The target is the bacterial RQC P-site tRNA stabilizing factor.

Target sequence: MRLDKFLQLTGLIKRRTLAKELCDAGRVKVNGKVAKPATEIRVGDLIEGEVGWERWEVRVLQIPKGSVPSNRRSEFVEVIRQERISLWEEI

Starting nanobody, numbered sequentially along the chain: QVQLQESGGGSVQAGGSLRLSCVASGSTSSILSMDWYRQAPGKQRELVAGIEVNGYTKYGDFVKGRFTISRDNAKNTVYLQMDSLKPEDTAVYYCAATLVGRGSKNSRYWGHGTQVTVSS

Modelled complex:
């Protein structure tokens, strides 16, 4: 599954257009490397993102077939780290 | 590119309320945050409130719970509900949007501002 679609379906970045722009701006990494929107996501991948006032790191547990409700997100990603960033450290 | 249009300003007596609106148009899918700033004559522009794409909010210390920022994503609109207004809240209020920019830098866009005047 493409990274941009994975981010959208899991709700990590709810809008696919924003996910593409953030990838192109270098704000999303897969396994330590800045990733393209088309990067293929596999189970076990480590995804890091800086989105808005939030920085996170997740591990892929499974690939979704469609949109994931927020209360089921933990079935698809394991949150390794999540923190709020200040305006002084903003993206 | 986005355009921002503020509305809802005006004159009110101290203790009164106003609701400001800011409508965004253009490339709104790239918006990371929308904020309200204010500038009174002879003072520097200061943050009033902000709301970002994940729903986090931030307020200037002077707000002290009197103002509430909110967003309607379907209308690309942010609101500032201002209650318990004081004469020192008199200022031009500006809407600002932060969008994804090139590289690691974001782009910032400003509205034209709306006047709020609070009489004692």
């Amino acid at each position: 599954m493409r990274l941009d679609k994975f981010l959208q379906l899991t709700g990590l970045i709810k809008r696919r257009t924003l996910a593409k722009e953030l990838c192109d701006a270098g704000r999303v990494k897969v396994n330590g490397k800045v990733a393209k929107p088309a990067t293929e996501i596999r189970v076990g991948d480590l995804i890091e993102g800086e989105v808005g006032w939030e920085r996170w790191e997740v591990r892929v547990l499974q690939i979704p077939k469609g949109s994931v409700p927020s209360n089921r997100r933990s079935e698809f990603v394991e949150v390794i780290r999540q923190e709020r960033i200040s305006l002084w450290e903003e993206i | 590119q986005v355009q921002l249009q503020e509305s809802g300003g005006g004159s009110v007596q101290a203790g009164g309320s106003l609701r400001l609106s800011c409508v965004a148009s253009g490339s709104t899918s790239s918006i990371l945050s929308m904020d309200w700033y204010r500038q009174a004559p002879g003072k520097q522009r200061e943050l009033v409130a902000g709301i970002e794409v994940n729903g986090y909010t931030k307020y200037g210390d002077f707000v002290k719970g009197r103002f509430t920022i909110s967003r309607d994503n379907a209308k690309n609109t942010v609101y500032l509900q201002m209650d318990s207004l004081k004469p020192e809240d008199t200022a031009v209020y500006y809407c600002a949007a932060t969008l994804v920019g090139r590289g690691s830098k974001n782009s910032r866009y400003w509205g034209h501002g709306t006047q709020v005047t609070v009489s004692s």

All structures and binding outcomes here come from prediction, and none has been measured.

## Trial 1

Is the S33V/V100L/N106D variant predicted to bind less or more avidly than the starting design?

Result: Less avidly, so the start remains the reference, the best design so far. In CDR1, V33 adds the target's G52 to its W53 contact. In CDR3, L100 reaches beyond target E21 and L22 to A25 and R27, and D106 turns a hydrogen bond with R27 into a salt bridge. However, CDR2 loses hydrogen bonds to the target backbone at V51 and W53, and binder E52 sits near the like-charged target E54. These costs may outweigh the gains.

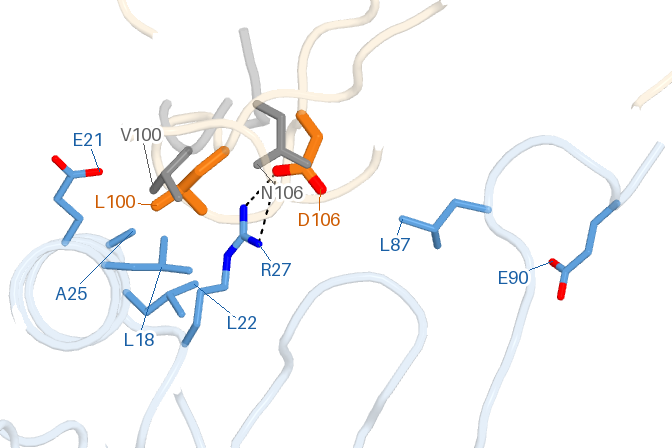
V100L and N106D near target E21, L22, A25 and R27, with old side chains gray, new ones orange and target residues blue. The close-ups each come from a single predicted structure, whose polar contacts are dashed; the discussion ignores those that don't recur across predictions.

## Trial 2

Is predicted binding lost with M34R/E52D/S107E?

Result: No, it rises greatly, and this variant becomes the reference. The shorter D52 in CDR2 still lies against target W53 and hydrogen-bonds to its backbone, while binder Y56 loses its W53 contact. Positions 34 in CDR1 and 107 in CDR3 have no lasting target contact before or after. The contacts do not explain the gain.

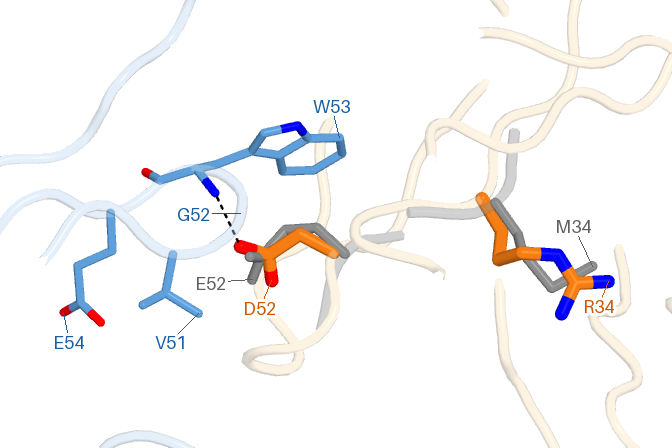
E52D and M34R, shown with target V51, G52, W53 and E54.

## Trial 3

Does S29H/S30K improve modelled binding?

Result: Yes, it goes up, and both CDR1 mutations join the reference. H29 keeps serine's contact with target T17 and adds E21. K30 rests against E21 where serine made a hydrogen bond, and binder Y56 regains target W53. Larger side chains may cover this helix better, and lysine's charge may suit the glutamate, although no salt bridge appears.

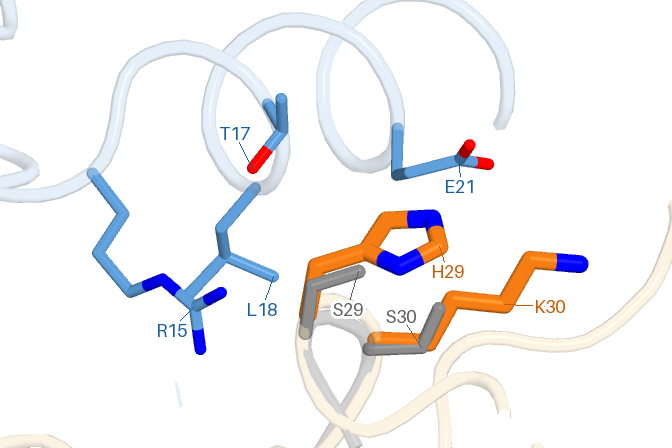
S29H and S30K beside target T17, L18 and E21.

## Trial 4

Should we expect S33A/N54T to bind less or more avidly than the reference?

Result: Less avidly. A33 keeps the contact with target W53, but T54 in CDR2 loses asparagine's hydrogen bond to the target's V51 backbone and only grazes that strand. Threonine's polar group may lack the reach.

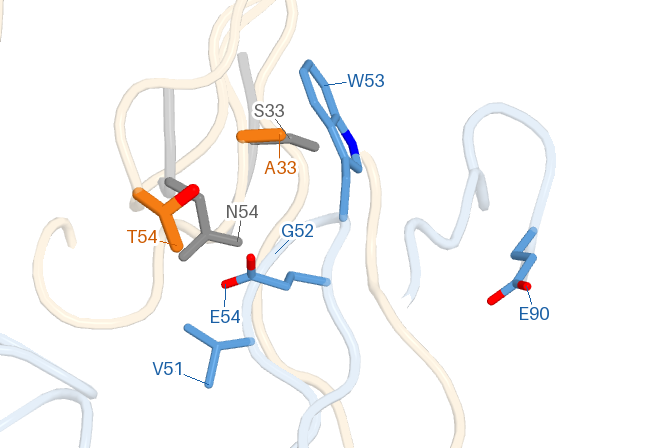
N54T and S33A near target V51, W53 and E54.

## Trial 5

Does computed binding decline with S33G/G50L/N106T?

Result: Yes, steeply. In the reference, S33 lies against target W53, G50 in CDR2 skims it, and N106 hydrogen-bonds to target R27. The variant cannot be placed reliably on the target, so its contacts offer no explanation.

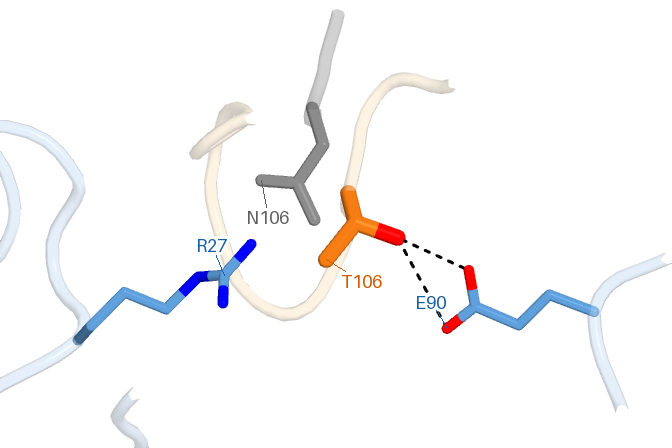
N106T with target R27 and E90.

## Trial 6

Is H29S/K30A/S104T predicted to make the nanobody bind better?

Result: No, predicted binding is worse. The small S29 and A30 give up close contact with target T17 and E21. T104 in CDR3 gains a hydrogen bond from its backbone to target R27, apparently too little to offset the looser fit of CDR1.

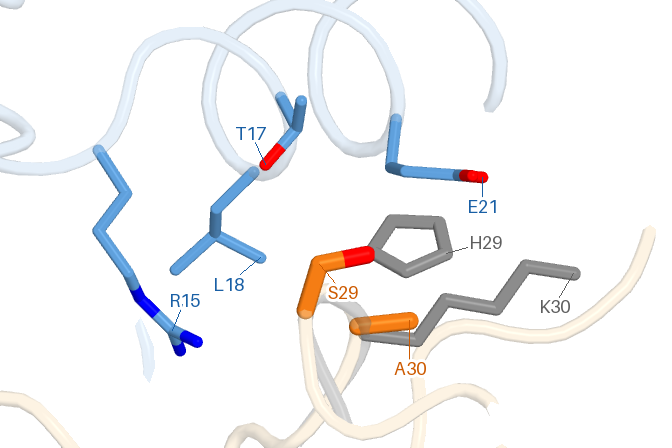
H29S and K30A near target R15, T17, L18 and E21.

## Trial 7

In the model, does T28Y/I31F/Y56R bind less or more avidly than the reference?

Result: Far less avidly. CDR1 positions 28 and 31 still only brush target R15 and L18, respectively. In CDR2, Y56 lay against target W53, E54 and R84, whereas R56 keeps only E54, with a salt bridge. Binder L32 also leaves target G52. Arginine may be a poor substitute for a flat ring beside the positive R84.

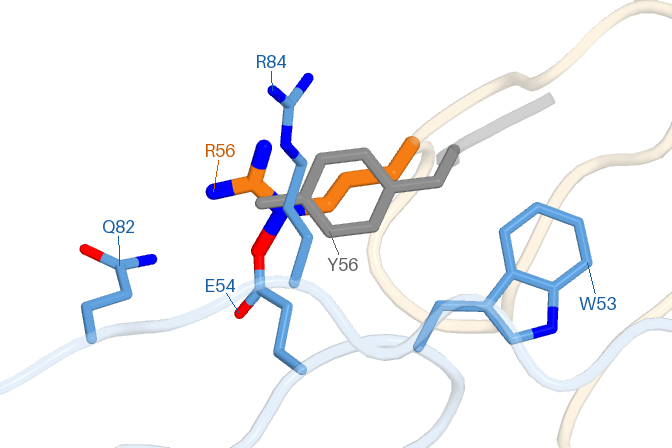
Y56R beside target W53, E54 and R84.

## Trial 8

Is modelled binding lost with S33W/G50L/R108K?

Result: Yes, it falls sharply. W33 adds target G52 to its W53 contact, L50 presses on W53, and position 108 in CDR3 still makes no steady contact. Meanwhile, binder L32 loses its packing, and N54 and Y56 lose their hydrogen bonds. The extra bulk around W53 may displace these neighbours.

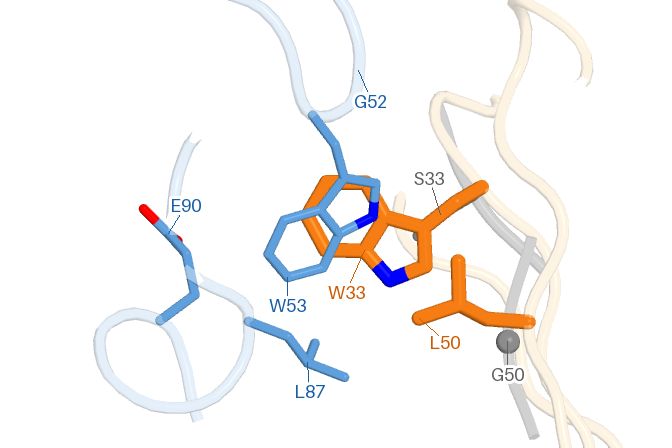
S33W and G50L near target G52 and W53.

## Trial 9

Does H29S/V53L/S104P strengthen predicted binding?

Result: No, it is much weaker. S29 loses histidine's packing against target T17 and E21. In CDR2, L53 meets target V51 where valine met L18, and binder L32 comes away from target G52. P104, like serine, hardly reaches the target. Reduced contact with the T17 to E21 stretch of helix is a plausible cause.

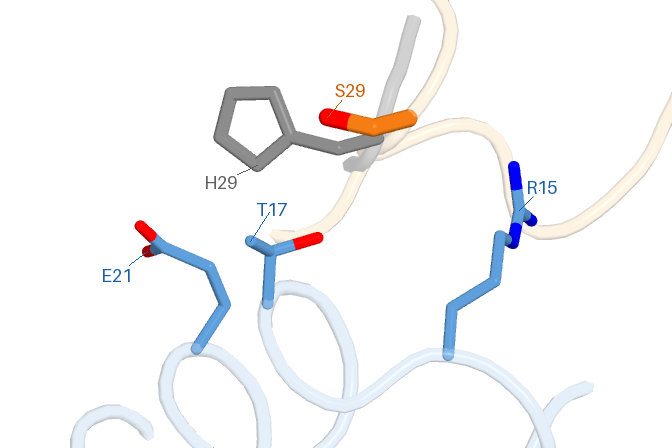
H29S with target R15, T17 and E21.

## Trial 10

Is K58W/T98Q/K105E expected to bind less or more avidly than the reference?

Result: Far less avidly. In the reference, K58 in CDR2 lies along target W53. In CDR3, T98 has no steady contact and K105 grazes target R27. No dependable binding arrangement emerges for the variant, leaving the cause open.

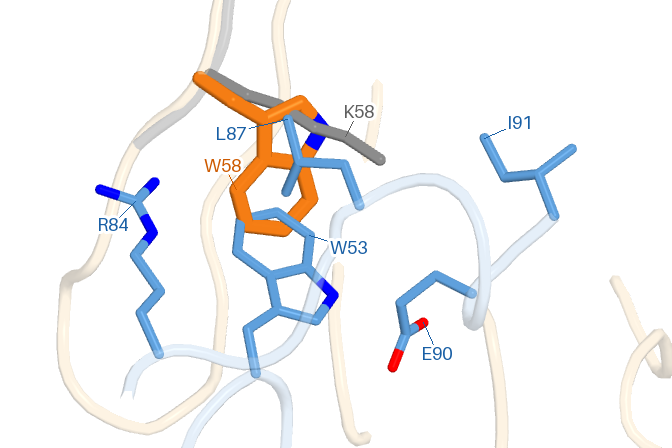
K58W, laid onto the earlier design's pose, near target W53, R84 and L87.

## Trial 11

Does predicted binding decline with V53L/K58G?

Result: Yes, it declines. L53 again swaps target L18 for V51, and G58 has no side chain to lay against target W53. Binder H29 also loses target E21, and L32 loses G52. Either mutation could account for the decline.

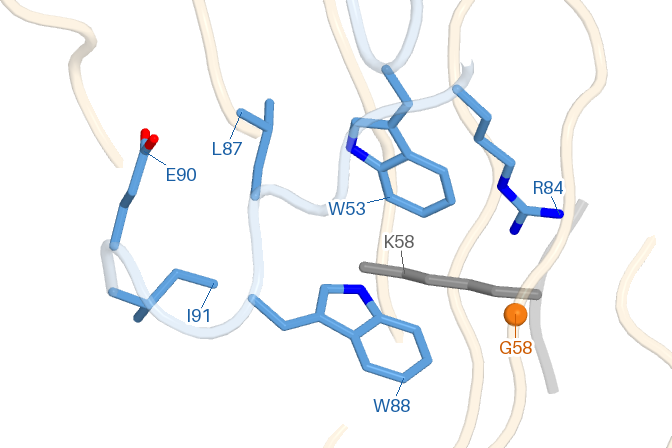
K58G near target W53, R84 and W88.

## Trial 12

Does L32S/Y56Q/K58Y improve computed binding?

Result: No, it is far worse. The mutations replace CDR1's leucine against target G52 and two CDR2 side chains against target W53. Disturbing so much packing at once may be costly, but the variant's placement is too uncertain to tell.

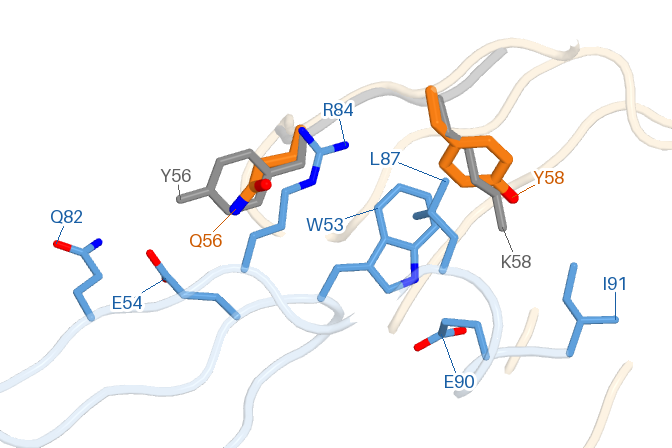
Y56Q and K58Y, laid onto the earlier design's pose, with target W53, E54 and R84.

## Trial 13

Is H29K/N54Y predicted to bind less or more avidly than the reference?

Result: Far less avidly. K29 keeps target T17 but loses E21. Y54 trades the hydrogen bond to the target's V51 backbone for bonds to its L12 backbone and W56, and lies against V51 and E54. Binder L32 and Y56 lose target G52 and W53, respectively. The large ring may win its contacts at the expense of the surrounding fit.

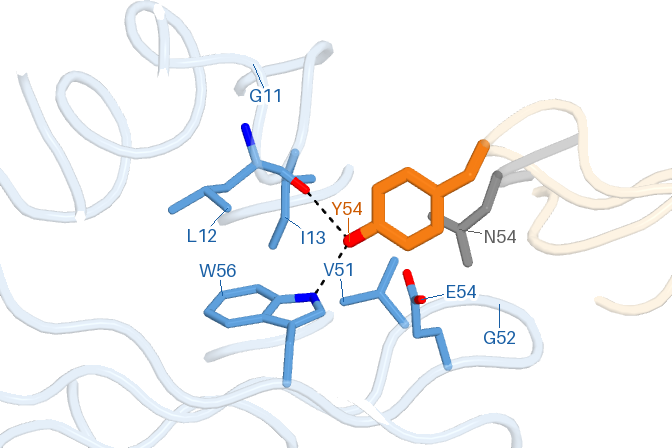
N54Y among target L12, V51, E54 and W56.

## Trial 14

Is predicted binding lost with S33H/Y56F/T57W?

Result: No, it is roughly preserved, and the reference stays. H33 keeps the contact with target W53. F56 loses W53 and the hydrogen bond to target E54 but still packs against E54 and R84. In CDR2, W57 gains a hydrogen bond from its backbone to R84. The tyrosine hydroxyl looks dispensable, though the other mutations could be compensating.

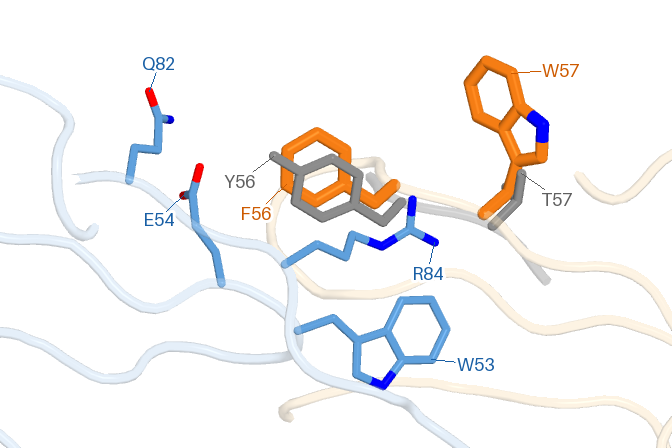
Y56F and T57W beside target W53, E54 and R84.

## Trial 15

Does T28S/N54F/S104G make modelled binding stronger?

Result: No, it drops greatly. Binder T28 and S104 make only marginal contact in the reference, while N54 hydrogen-bonds to the target's V51 backbone. Phenylalanine's side chain cannot make that bond, so N54F is a suspect, but there is no reliable complex to check.

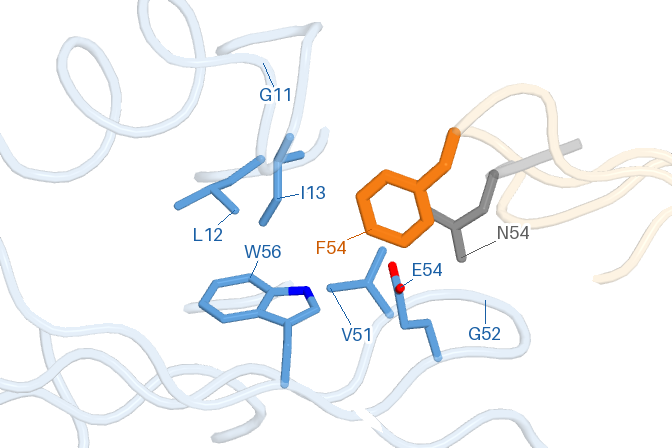
N54F near target L12, V51 and E54.

## Trial 16

Should we expect G50L/I51V to bind less or more avidly than the reference?

Result: Less avidly. L50 gains packing against target W53 and W88, and binder R108 also reaches W88, while CDR2 position 51 loses its faint W53 contact. Binder L32 and S33 lose their packing, and Y56 its hydrogen bond. As in trial 8, filling the space beside G50 may push neighbours out of place.

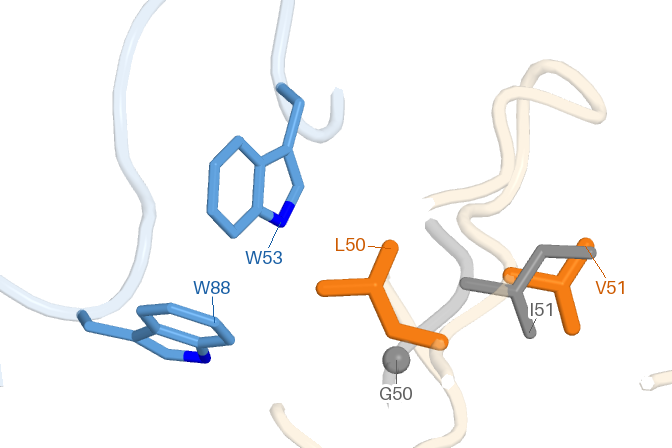
G50L and I51V with target W53 and W88.

## Trial 17

Is computed binding lost with Y56F/S104R/R108Q?

Result: No, it stays about the same, and the reference is kept. F56 again holds target E54 and R84 without the hydrogen bond. R104 only skims target A25 and R27, as serine did, and Q108 brushes W88. This further suggests that the ring at 56 matters more than its hydroxyl.

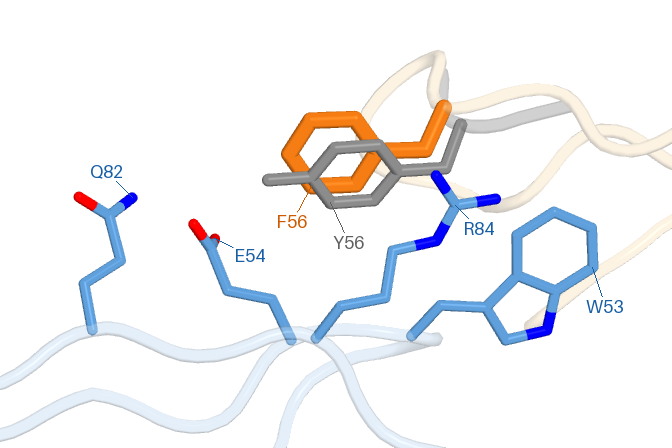
Y56F near target W53, E54, Q82 and R84.

## Trial 18

Does L32N/N106I improve predicted binding?

Result: No, it is much worse. N32 stays against target G52 and adds a hydrogen bond to its backbone, while I106 exchanges the hydrogen bond to target R27 for packing against W88. Binder D52 and G103 also gain contacts, with target G52 and A25. The contacts do not readily explain so large a drop, though burying a polar amide or losing the R27 bond may contribute.

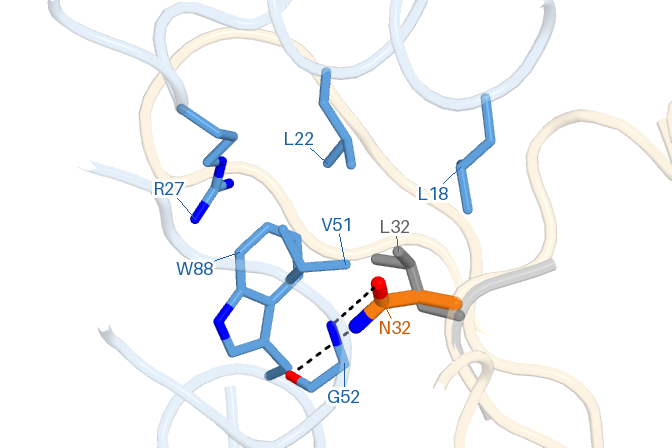
L32N near target L18, L22, V51 and G52.

## What does this target want from a binder?

The best design carries S29H/S30K/M34R/E52D/S107E, from trials 2 and 3. It is predicted to bind far better than the start, with a confidently modelled interface.

Final sequence: QVQLQESGGGSVQAGGSLRLSCVASGSTHKILSRDWYRQAPGKQRELVAGIDVNGYTKYGDFVKGRFTISRDNAKNTVYLQMDSLKPEDTAVYYCAATLVGRGSKNERYWGHGTQVTVSS

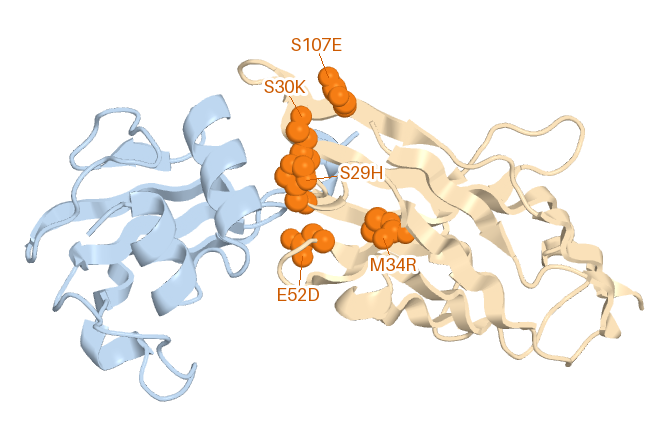
The whole final complex, with the target pale blue, the binder pale orange and side chains that differ from the start as orange spheres.

The predictions favor a close fit around the target's V51 to E54 segment. Binder S33, D52 and K58 pack against W53, L32 covers G52, and the short polar side chains of D52 and N54 hydrogen-bond to the target backbone. Position 56 appears to need an aromatic ring, tyrosine or phenylalanine, against target E54 and R84.

Along the target's helix, the predictions favor H29 and K30 over small residues against T17 and E21. The binder's compact V53 and V100 meet target L18 and L22, and its neutral, polar N106 hydrogen-bonds to nearby R27. R34 and E107 arrive with D52 in the largest predicted gain, but their contribution is unexplained.

The predictions disfavor variants with leucine at binder position 50 or 53, a polar residue at 32, arginine or glutamine at 56, or any tested replacement of N54, K58 or N106. Position 33 follows no simple size rule, since a variant with histidine there holds level. Every trial combines mutations, so these preferences are inferences. Across them, new contacts seldom help predicted binding when the existing fit around target G52 and W53 is disturbed.